The target was the GrpE protein homolog from Mesangiospermae.

Target sequence: MLQNFAKSLLDVADNLERASSVVKESFSKIDASKDSVGAVPLLKTLLEGVEMTEKLLLEVFRKFGVEKYDPTNEQFDPHRHHAVFQIPDASKPPGTVAVVLKPGYMLYNRIIRPAEVGEQQ

Starting minibinder sequence: SHEERIKKIFELAAKELIKALKDNLKFAKFVEKNPEKFEIFEFVKEQLSKQVEKILEHPEYYSEETRKELKELLKKLDEAKKKIEKIKKELEQ

Predicted starting complex, target first:
């Protein structure tokens, strides 16, 4: 059943999300007033294109009943989450999902990929 | 420097797009066995190609190696598209 939706397509979505995250994080460190070559507008255009591509891909996923699932701040649930590490010092209650490394995906109401998370210790 | 940091950002984003292109090429292998999924493959290929074309319009921000890899992956995706189209046509007979 789960093999009808290829893992590699979910990986495409992951890579688009990482591309947009890399650009956004780096963008916050750039002083646009010092951009003598006009690179900032081009970077914004790239970010917008990557974000639109990701959005459209997720819309295709929804047409096939596949929903992205981000359990940040939810109670850890081993049926829905795969803990990769635990965070020992946190502002959140123990046993909660503190950070999401990879989102999970559901096919209608079934988990087809658990979220990979850092659990609050 | 400021300009070196900007070029590094462009290069890092391009490398993530390279990973996405490679994953879509892997998805193409799945579609060869499940050709009813061709429209998804084609859609993803088209969207990624648009981003690569934007990158290649401004080659000064990207290494030659990265630009060559992007072009090669687009070519491989075109070949995969043609292969799947042939498979679909044969199944409709």
């Amino acid at each position: 059943m789960l093999q009808n939706f290829a893992k590699s397509l979910l990986d495409v979505a992951d890579n688009l999300e990482r591309a947009s995250s890399v650009v956004k994080e780096s963008f916050s460190k750039i002083d646009a007033s010092k951009d003598s070559v006009g690179a900032v507008p081009l970077l914004k255009t790239l970010l917008e294109g990557v974000e639109m591509t990701e959005k459209l891909l997720l819309e295709v996923f929804r047409k096939f009943g596949v929903e992205k699932y981000d359990p940040t701040n939810e109670q850890f649930d081993p049926h829905r989450h795969h803990a990769v590490f635990q965070i020992p010092d946190a502002s959140k209650p123990p046993g909660t999902v503190a950070v999401v490394l990879k989102p999970g995906y559901m096919l209608y109401n079934r988990i087809i990929r658990p979220a990979e998370v850092g659990e609050q210790q | 420097s400021h300009e070196e940091r900007i070029k590094k950002i462009f290069e890092l984003a391009a490398k993530e797009l390279i990973k996405a292109l490679k994953d879509n090429l892997k998805f193409a292998k799945f579609v060869e066995k499940n050709p009813e999924k061709f429209e998804i493959f084609e859609f993803v290929k088209e969207q990624l190609s648009k981003q690569v074309e934007k990158i290649l319009e401004h080659p000064e921000y990207y290494s030659e190696e990265t630009r060559k890899e992007l072009k090669e992956l687009l070519k491989k995706l075109d070949e995969a598209k043609k292969k799947i189209e042939k498979i679909k046509k044969e199944l409709e007979q």

All the structures and binding effects described here were computed, and none was measured.

We began with F10Y, in the binder's first helix, where Phe10 rested against the target's Leu42, Leu43 and Leu46. The variant ranked worse than the starting design, and it could not be placed on the target with confidence. Tyrosine adds only a hydroxyl, but that group needs room and a hydrogen-bonding partner, and a patch of leucines probably offered neither.

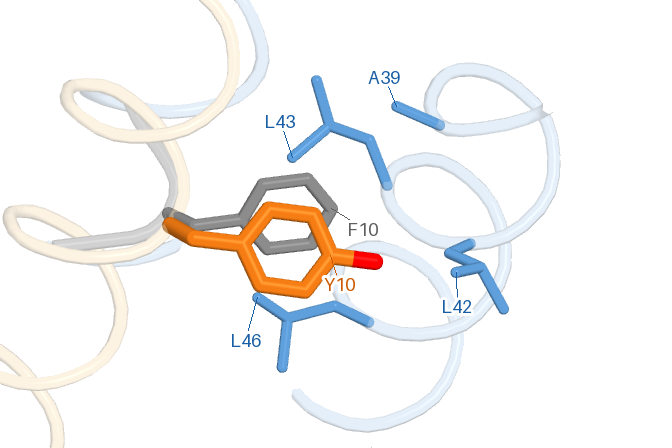
F10Y, laid onto the earlier design's pose beside target Leu42, Leu43 and Leu46, with the old side chain gray, the new one orange and the target's residues blue. These views use one predicted model apiece and draw its polar contacts as dashes; the description keeps to bonds found in a majority of the models.

Round two tried L17A in the same helix. The binder's Leu17 only grazed the target's Leu16, Leu46 and Val50. The result was a predicted loss, with no reliable bound arrangement. Light as its contacts were, the leucine may have filled hydrophobic space that alanine left empty.

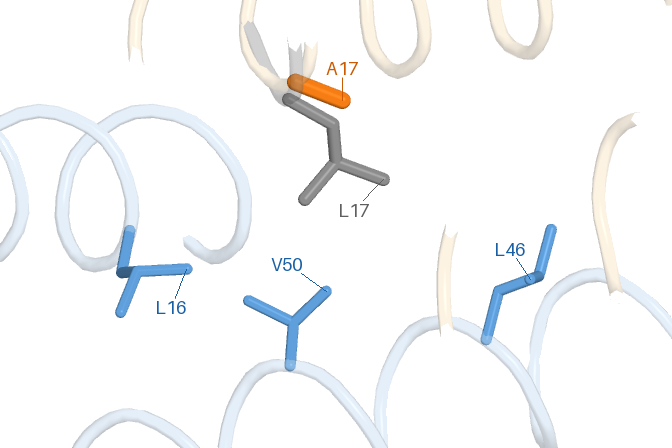
L17A, shown with target Leu16, Leu46 and Val50.

A turn further along came A20S, at a binder alanine that brushed the target's Val12 and Asn15. This ranked worse, and how it would sit on the target was uncertain. Serine is more polar than alanine and less favorable in a helix, and either property could have counted against it.

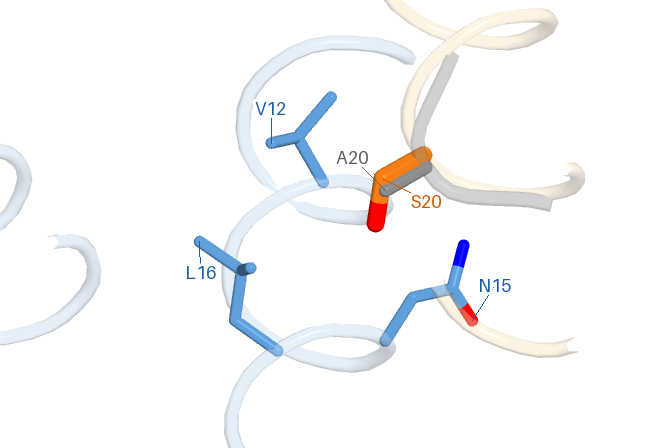
A20S, shown with target Val12, Asn15 and Leu16.

Round four moved to the binder's second helix with L48P, where Leu48 made faint contact with the target's Leu16. The prediction was a loss, without a trustworthy binding position. Proline lacks the backbone hydrogen that a helix uses for hydrogen bonding, so a distorted helix seemed a likelier cause than the loss of that small contact.

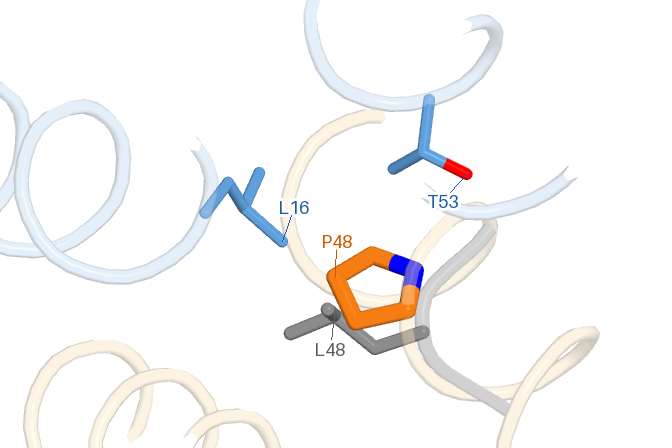
L48P, shown with target Leu16 and Thr53.

Next was I55W, also in the second helix. The binder's Ile55 only just reached the target's Leu46. This mutation ranked better, and the variant became the current lead. Trp55 lay against both Leu46 and Val50 of the target, suggesting that its broad ring covered hydrophobic surface that isoleucine could hardly reach.

Other contacts shifted too. The binder's His2, Ile9 and Leu48 picked up the target's Asp35, Val23 and Leu16, respectively, while binder Ile40 lost target Val60 and binder Gln47 lost target Thr53.

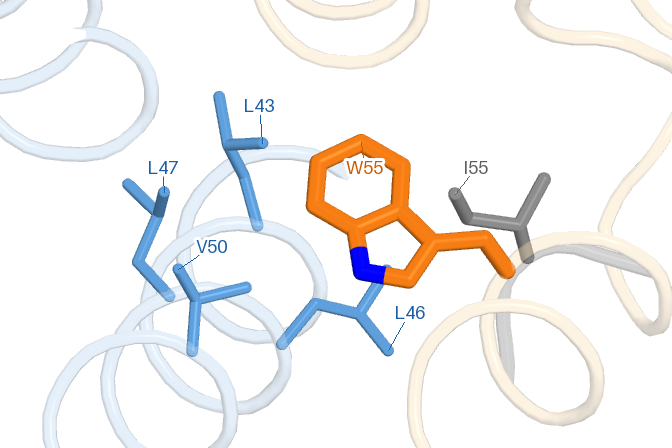
I55W, shown with target Leu43, Leu46, Leu47 and Val50.

Round six tested F30L in the first helix, where the binder's Phe30 leaned on the target's Phe5. The ranking was essentially unchanged, and we kept the current lead. Leu30 had no consistent contact with the target, which suggested that the ring had been contributing little.

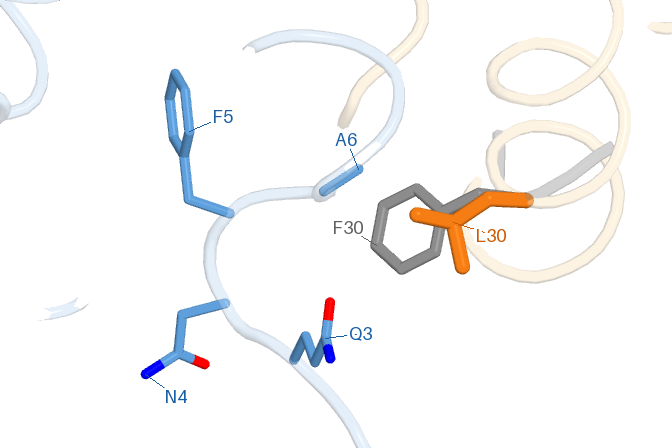
F30L, shown with target Gln3, Asn4, Phe5 and Ala6.

With A20D we returned to the binder's Ala20, still in light contact with target Val12 and Asn15. The variant ranked far worse and had no dependable placement. Aspartate is bigger than serine and carries a charge that is costly to take out of water. Together, the two substitutions suggested a sheltered spot suited to a small nonpolar side chain.

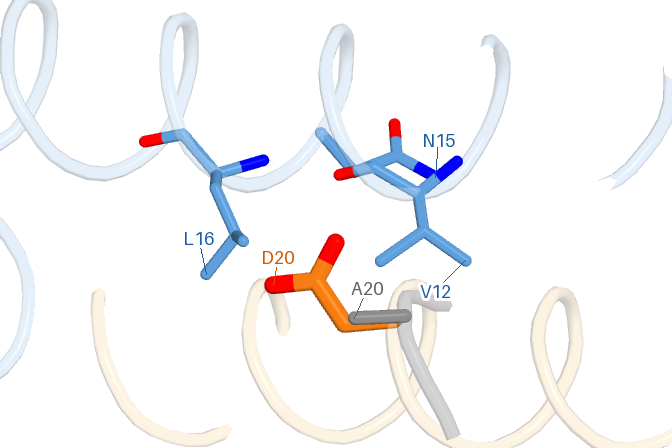
A20D, shown with target Val12, Asn15 and Leu16.

Round eight brought F10L, replacing the binder's ring that lay across target Leu42, Leu43 and Leu46. It ranked below the current lead. Of those leucines, the new side chain kept only Leu43. The binder's His2 also traded target Lys34 for Ile30, and its Tyr61 lost target Ala39. Being hydrophobic was apparently not enough here: leucine covered less of the patch, while tyrosine had brought a polar tip. Phenylalanine had both the reach and a wholly nonpolar ring.

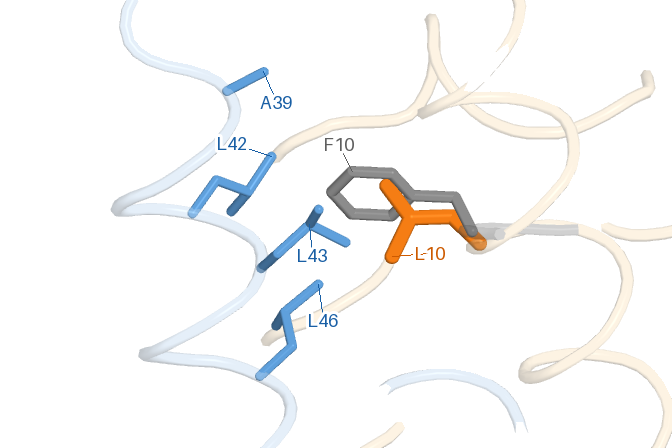
F10L, shown with target Ala39, Leu42, Leu43 and Leu46.

Then came D23S in the first helix. The binder's Asp23 hydrogen-bonded to the target's Asn15 and sat against its Asp11, putting negative charges close together. The outcome was a predicted gain, and the current lead now carried both I55W and D23S. Ser23 kept the hydrogen bond, stayed against Asp11 and also met the target's Val12. The likely benefit was that a small, neutral side chain removed the repulsion while preserving the useful polar interaction.

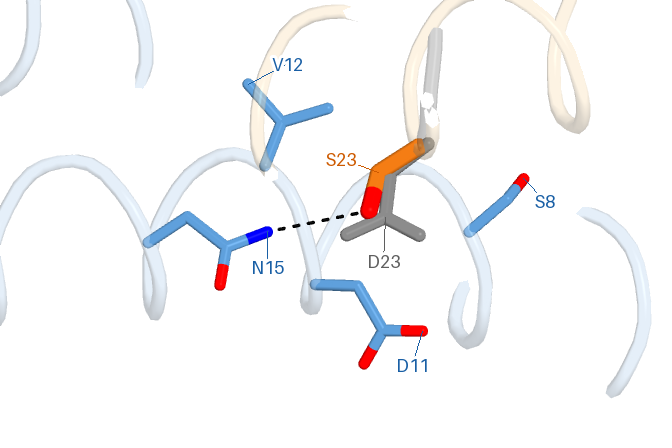
D23S, shown with target Ser8, Asp11, Val12 and Asn15.

In round ten the mutation was L17R, at the binder leucine that now skimmed target Leu16 and Val50. A predicted loss followed. Arg17 made the same faint contacts, but the binder's Ile9 lost target Val23, and its Leu48 lost target Val12 and Leu16. A charged group was probably ill suited to these nonpolar neighbors. Taken with the alanine result, this pointed to a need for hydrophobic bulk at position 17.

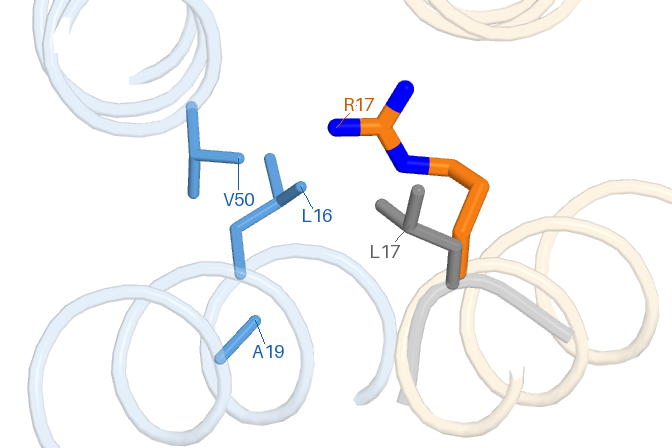
L17R, shown with target Leu16, Ala19 and Val50.

Near the start of the first helix we tried R5W. The binder's Arg5 made a hydrogen bond to the backbone of the target's Lys29. This variant ranked worse. Trp5 settled against target Lys29 and Ile30, but the hydrogen bond was gone. The added surface contact seemingly did not make up for it, or for placing a large ring at a probably exposed edge.

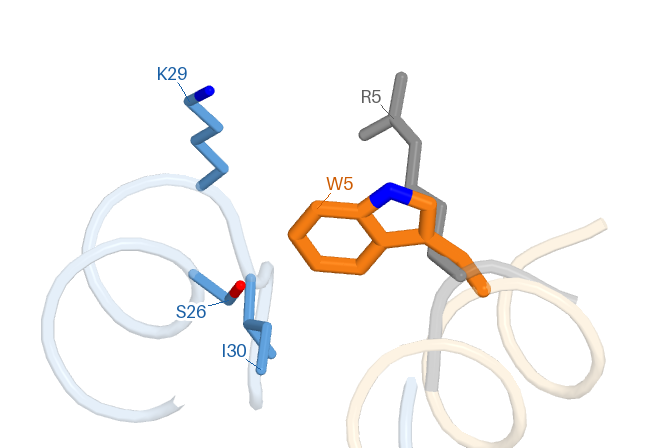
R5W, shown with target Ser26, Lys29 and Ile30.

Round twelve was Q51F, in the second helix, where the binder's Gln51 lay against the target's Gly49. The predicted loss was large, and no convincing bound arrangement emerged. Glycine has no side chain, so a neighboring helix can approach closely. A flexible glutamine could adapt to that narrow space, whereas a rigid ring may have pushed the helices apart.

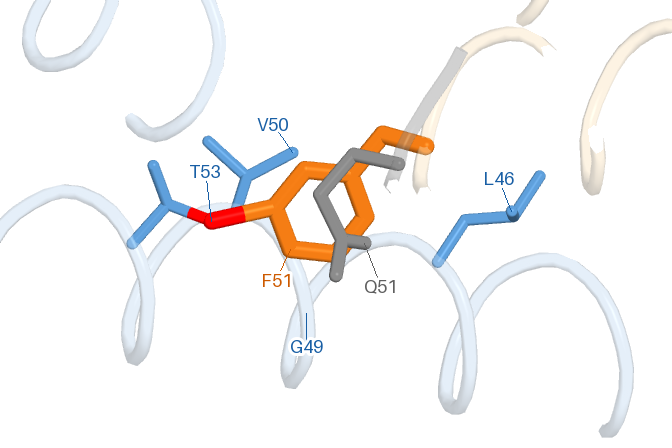
Q51F, shown with target Leu46, Gly49, Val50 and Thr53.

We then tested N24L in the first helix, at a binder asparagine in marginal contact with the target's Val12. It ranked better and joined I55W and D23S in the current lead. Leu24 still only grazed Val12, so its own contacts did not explain the gain. In the binder's second helix, Val44 gained target Leu57 and Gln47 gained target Leu56, while Leu48 lost target Val12 and Leu16. Leucine favors a helix more than asparagine does, and it may have steadied the binder or adjusted how its helices sat.

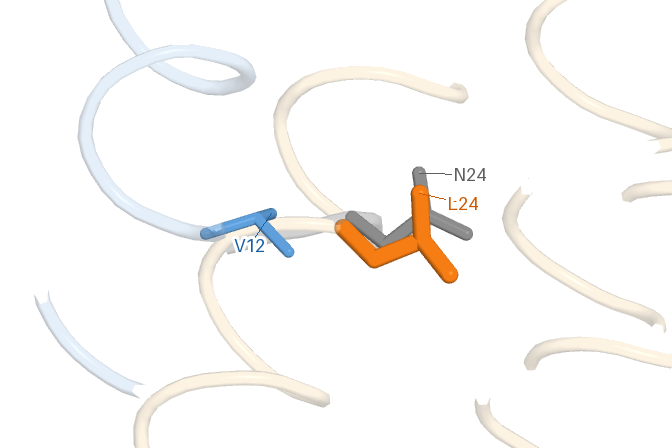
N24L, shown with target Val12.

Round fourteen tried E3L, early in the first helix, where the binder's Glu3 had no lasting contact with the target. The ranking hardly moved, and the mutation was not kept. Leu3 brushed the target's Val37, while the binder's Val44 lost target Leu9. This position was probably too peripheral for a hydrophobic side chain to add much.

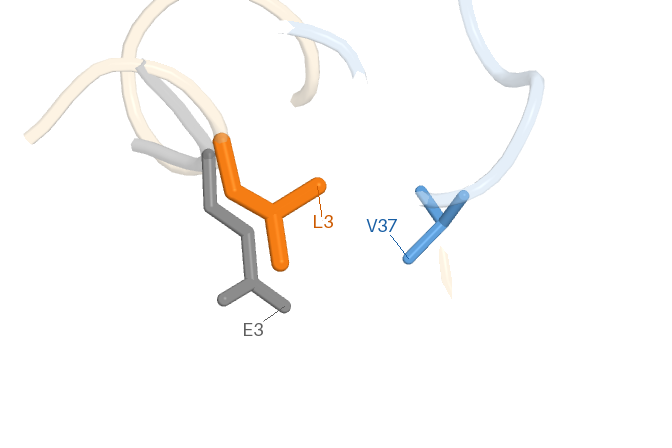
E3L, shown with target Val37.

F30E came next. In the current lead, the binder's Phe30 now rested on target Gln3, Asn4 and Ala6. There was no clear predicted gain or loss, so phenylalanine stayed. Glu30 held no regular contact with the target, and binder Val44 again lost target Leu9. Tolerance of a charge suggested that this position was open to water.

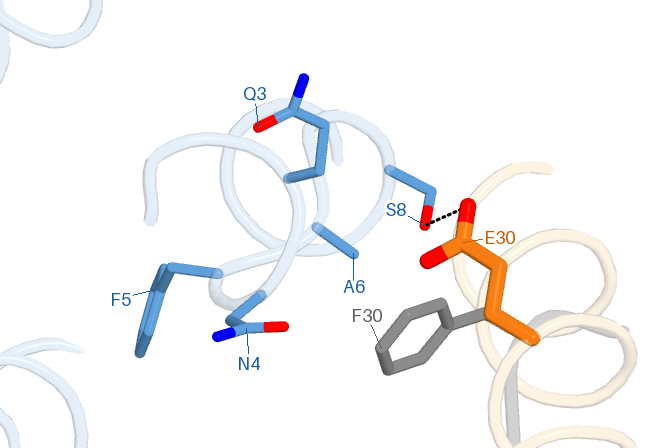
F30E, shown with target Gln3, Asn4, Phe5, Ala6 and Ser8.

Round sixteen put the opposite charge there with F30R, again replacing the ring that met target Gln3, Asn4 and Ala6. It ranked about level with the current lead and was set aside. Arg30 lightly touched the target's Asn4 and Ala6. With leucine, glutamate and arginine all tolerated, position 30 appeared to matter little to predicted binding.

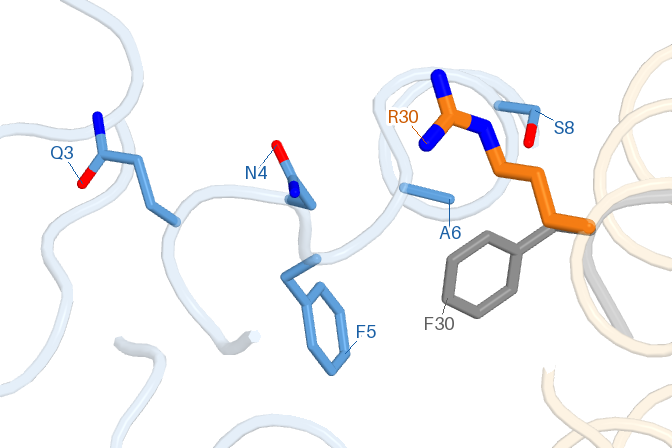
F30R, shown with target Gln3, Asn4, Phe5, Ala6 and Ser8.

Round seventeen tried L24M, where the binder's Leu24 just reached the target's Val12. The two designs ranked about the same, and the current lead stood. Met24 made fuller contact with Val12, to no evident benefit. Both side chains are nonpolar and at home in helices, which fit the idea that those properties mattered more than the contact itself.

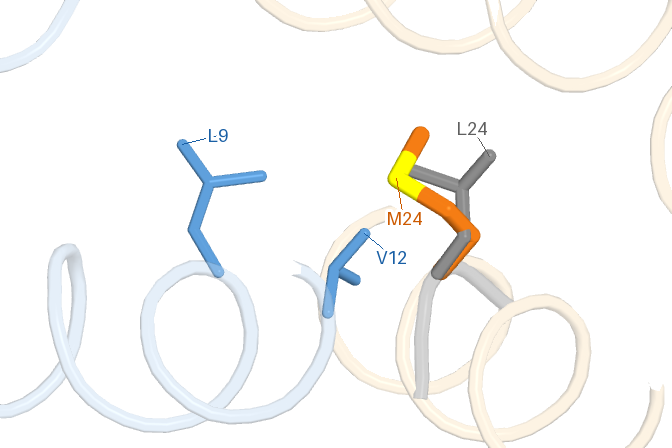
L24M, shown with target Leu9 and Val12.

The best design overall carried D23S, N24L and I55W. It ranked far better than the starting design, and its interface was predicted with confidence.

Final sequence: SHEERIKKIFELAAKELIKALKSLLKFAKFVEKNPEKFEIFEFVKEQLSKQVEKWLEHPEYYSEETRKELKELLKKLDEAKKKIEKIKKELEQ

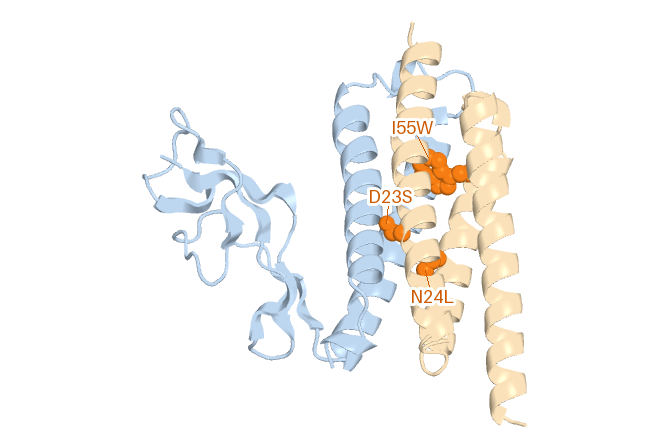
The whole final complex, with the target pale blue, the binder pale orange and the side chains that differ from the start as orange spheres.

So what did this target want from a binder? The predictions favored nonpolar coverage of its hydrophobic helical surfaces, with side chains sized to each site. Binder Phe10 suited target Leu42 and Leu43, and Trp55 suited target Leu46 and Val50. A leucine was favored at binder position 17 and an alanine at 20, even though both made only light contact, and position 24 preferred leucine or methionine to asparagine. The binder's Ile9, Phe27, Ile40, Phe43, Val44 and Tyr61 extended the modelled hydrophobic interface, though none was varied.

At polar sites, the predictions favored a neutral serine at binder position 23, hydrogen-bonded to target Asn15, and keeping Arg5 and Gln51. The binder's Glu16 formed a modelled salt bridge with target Arg18, which went untested. Positions 3 and 30 tolerated the changes tried.

The predictions argued against a negative charge beside target Asp11, polar groups at binder positions 10 and 20, and a charge at 17. They also disfavored shrinking 10 or 17, putting proline at 48 in the second helix, and placing large rings at 5 or 51. Added bulk paid off in the predictions where there was hydrophobic surface to cover and, apparently, room to reach it.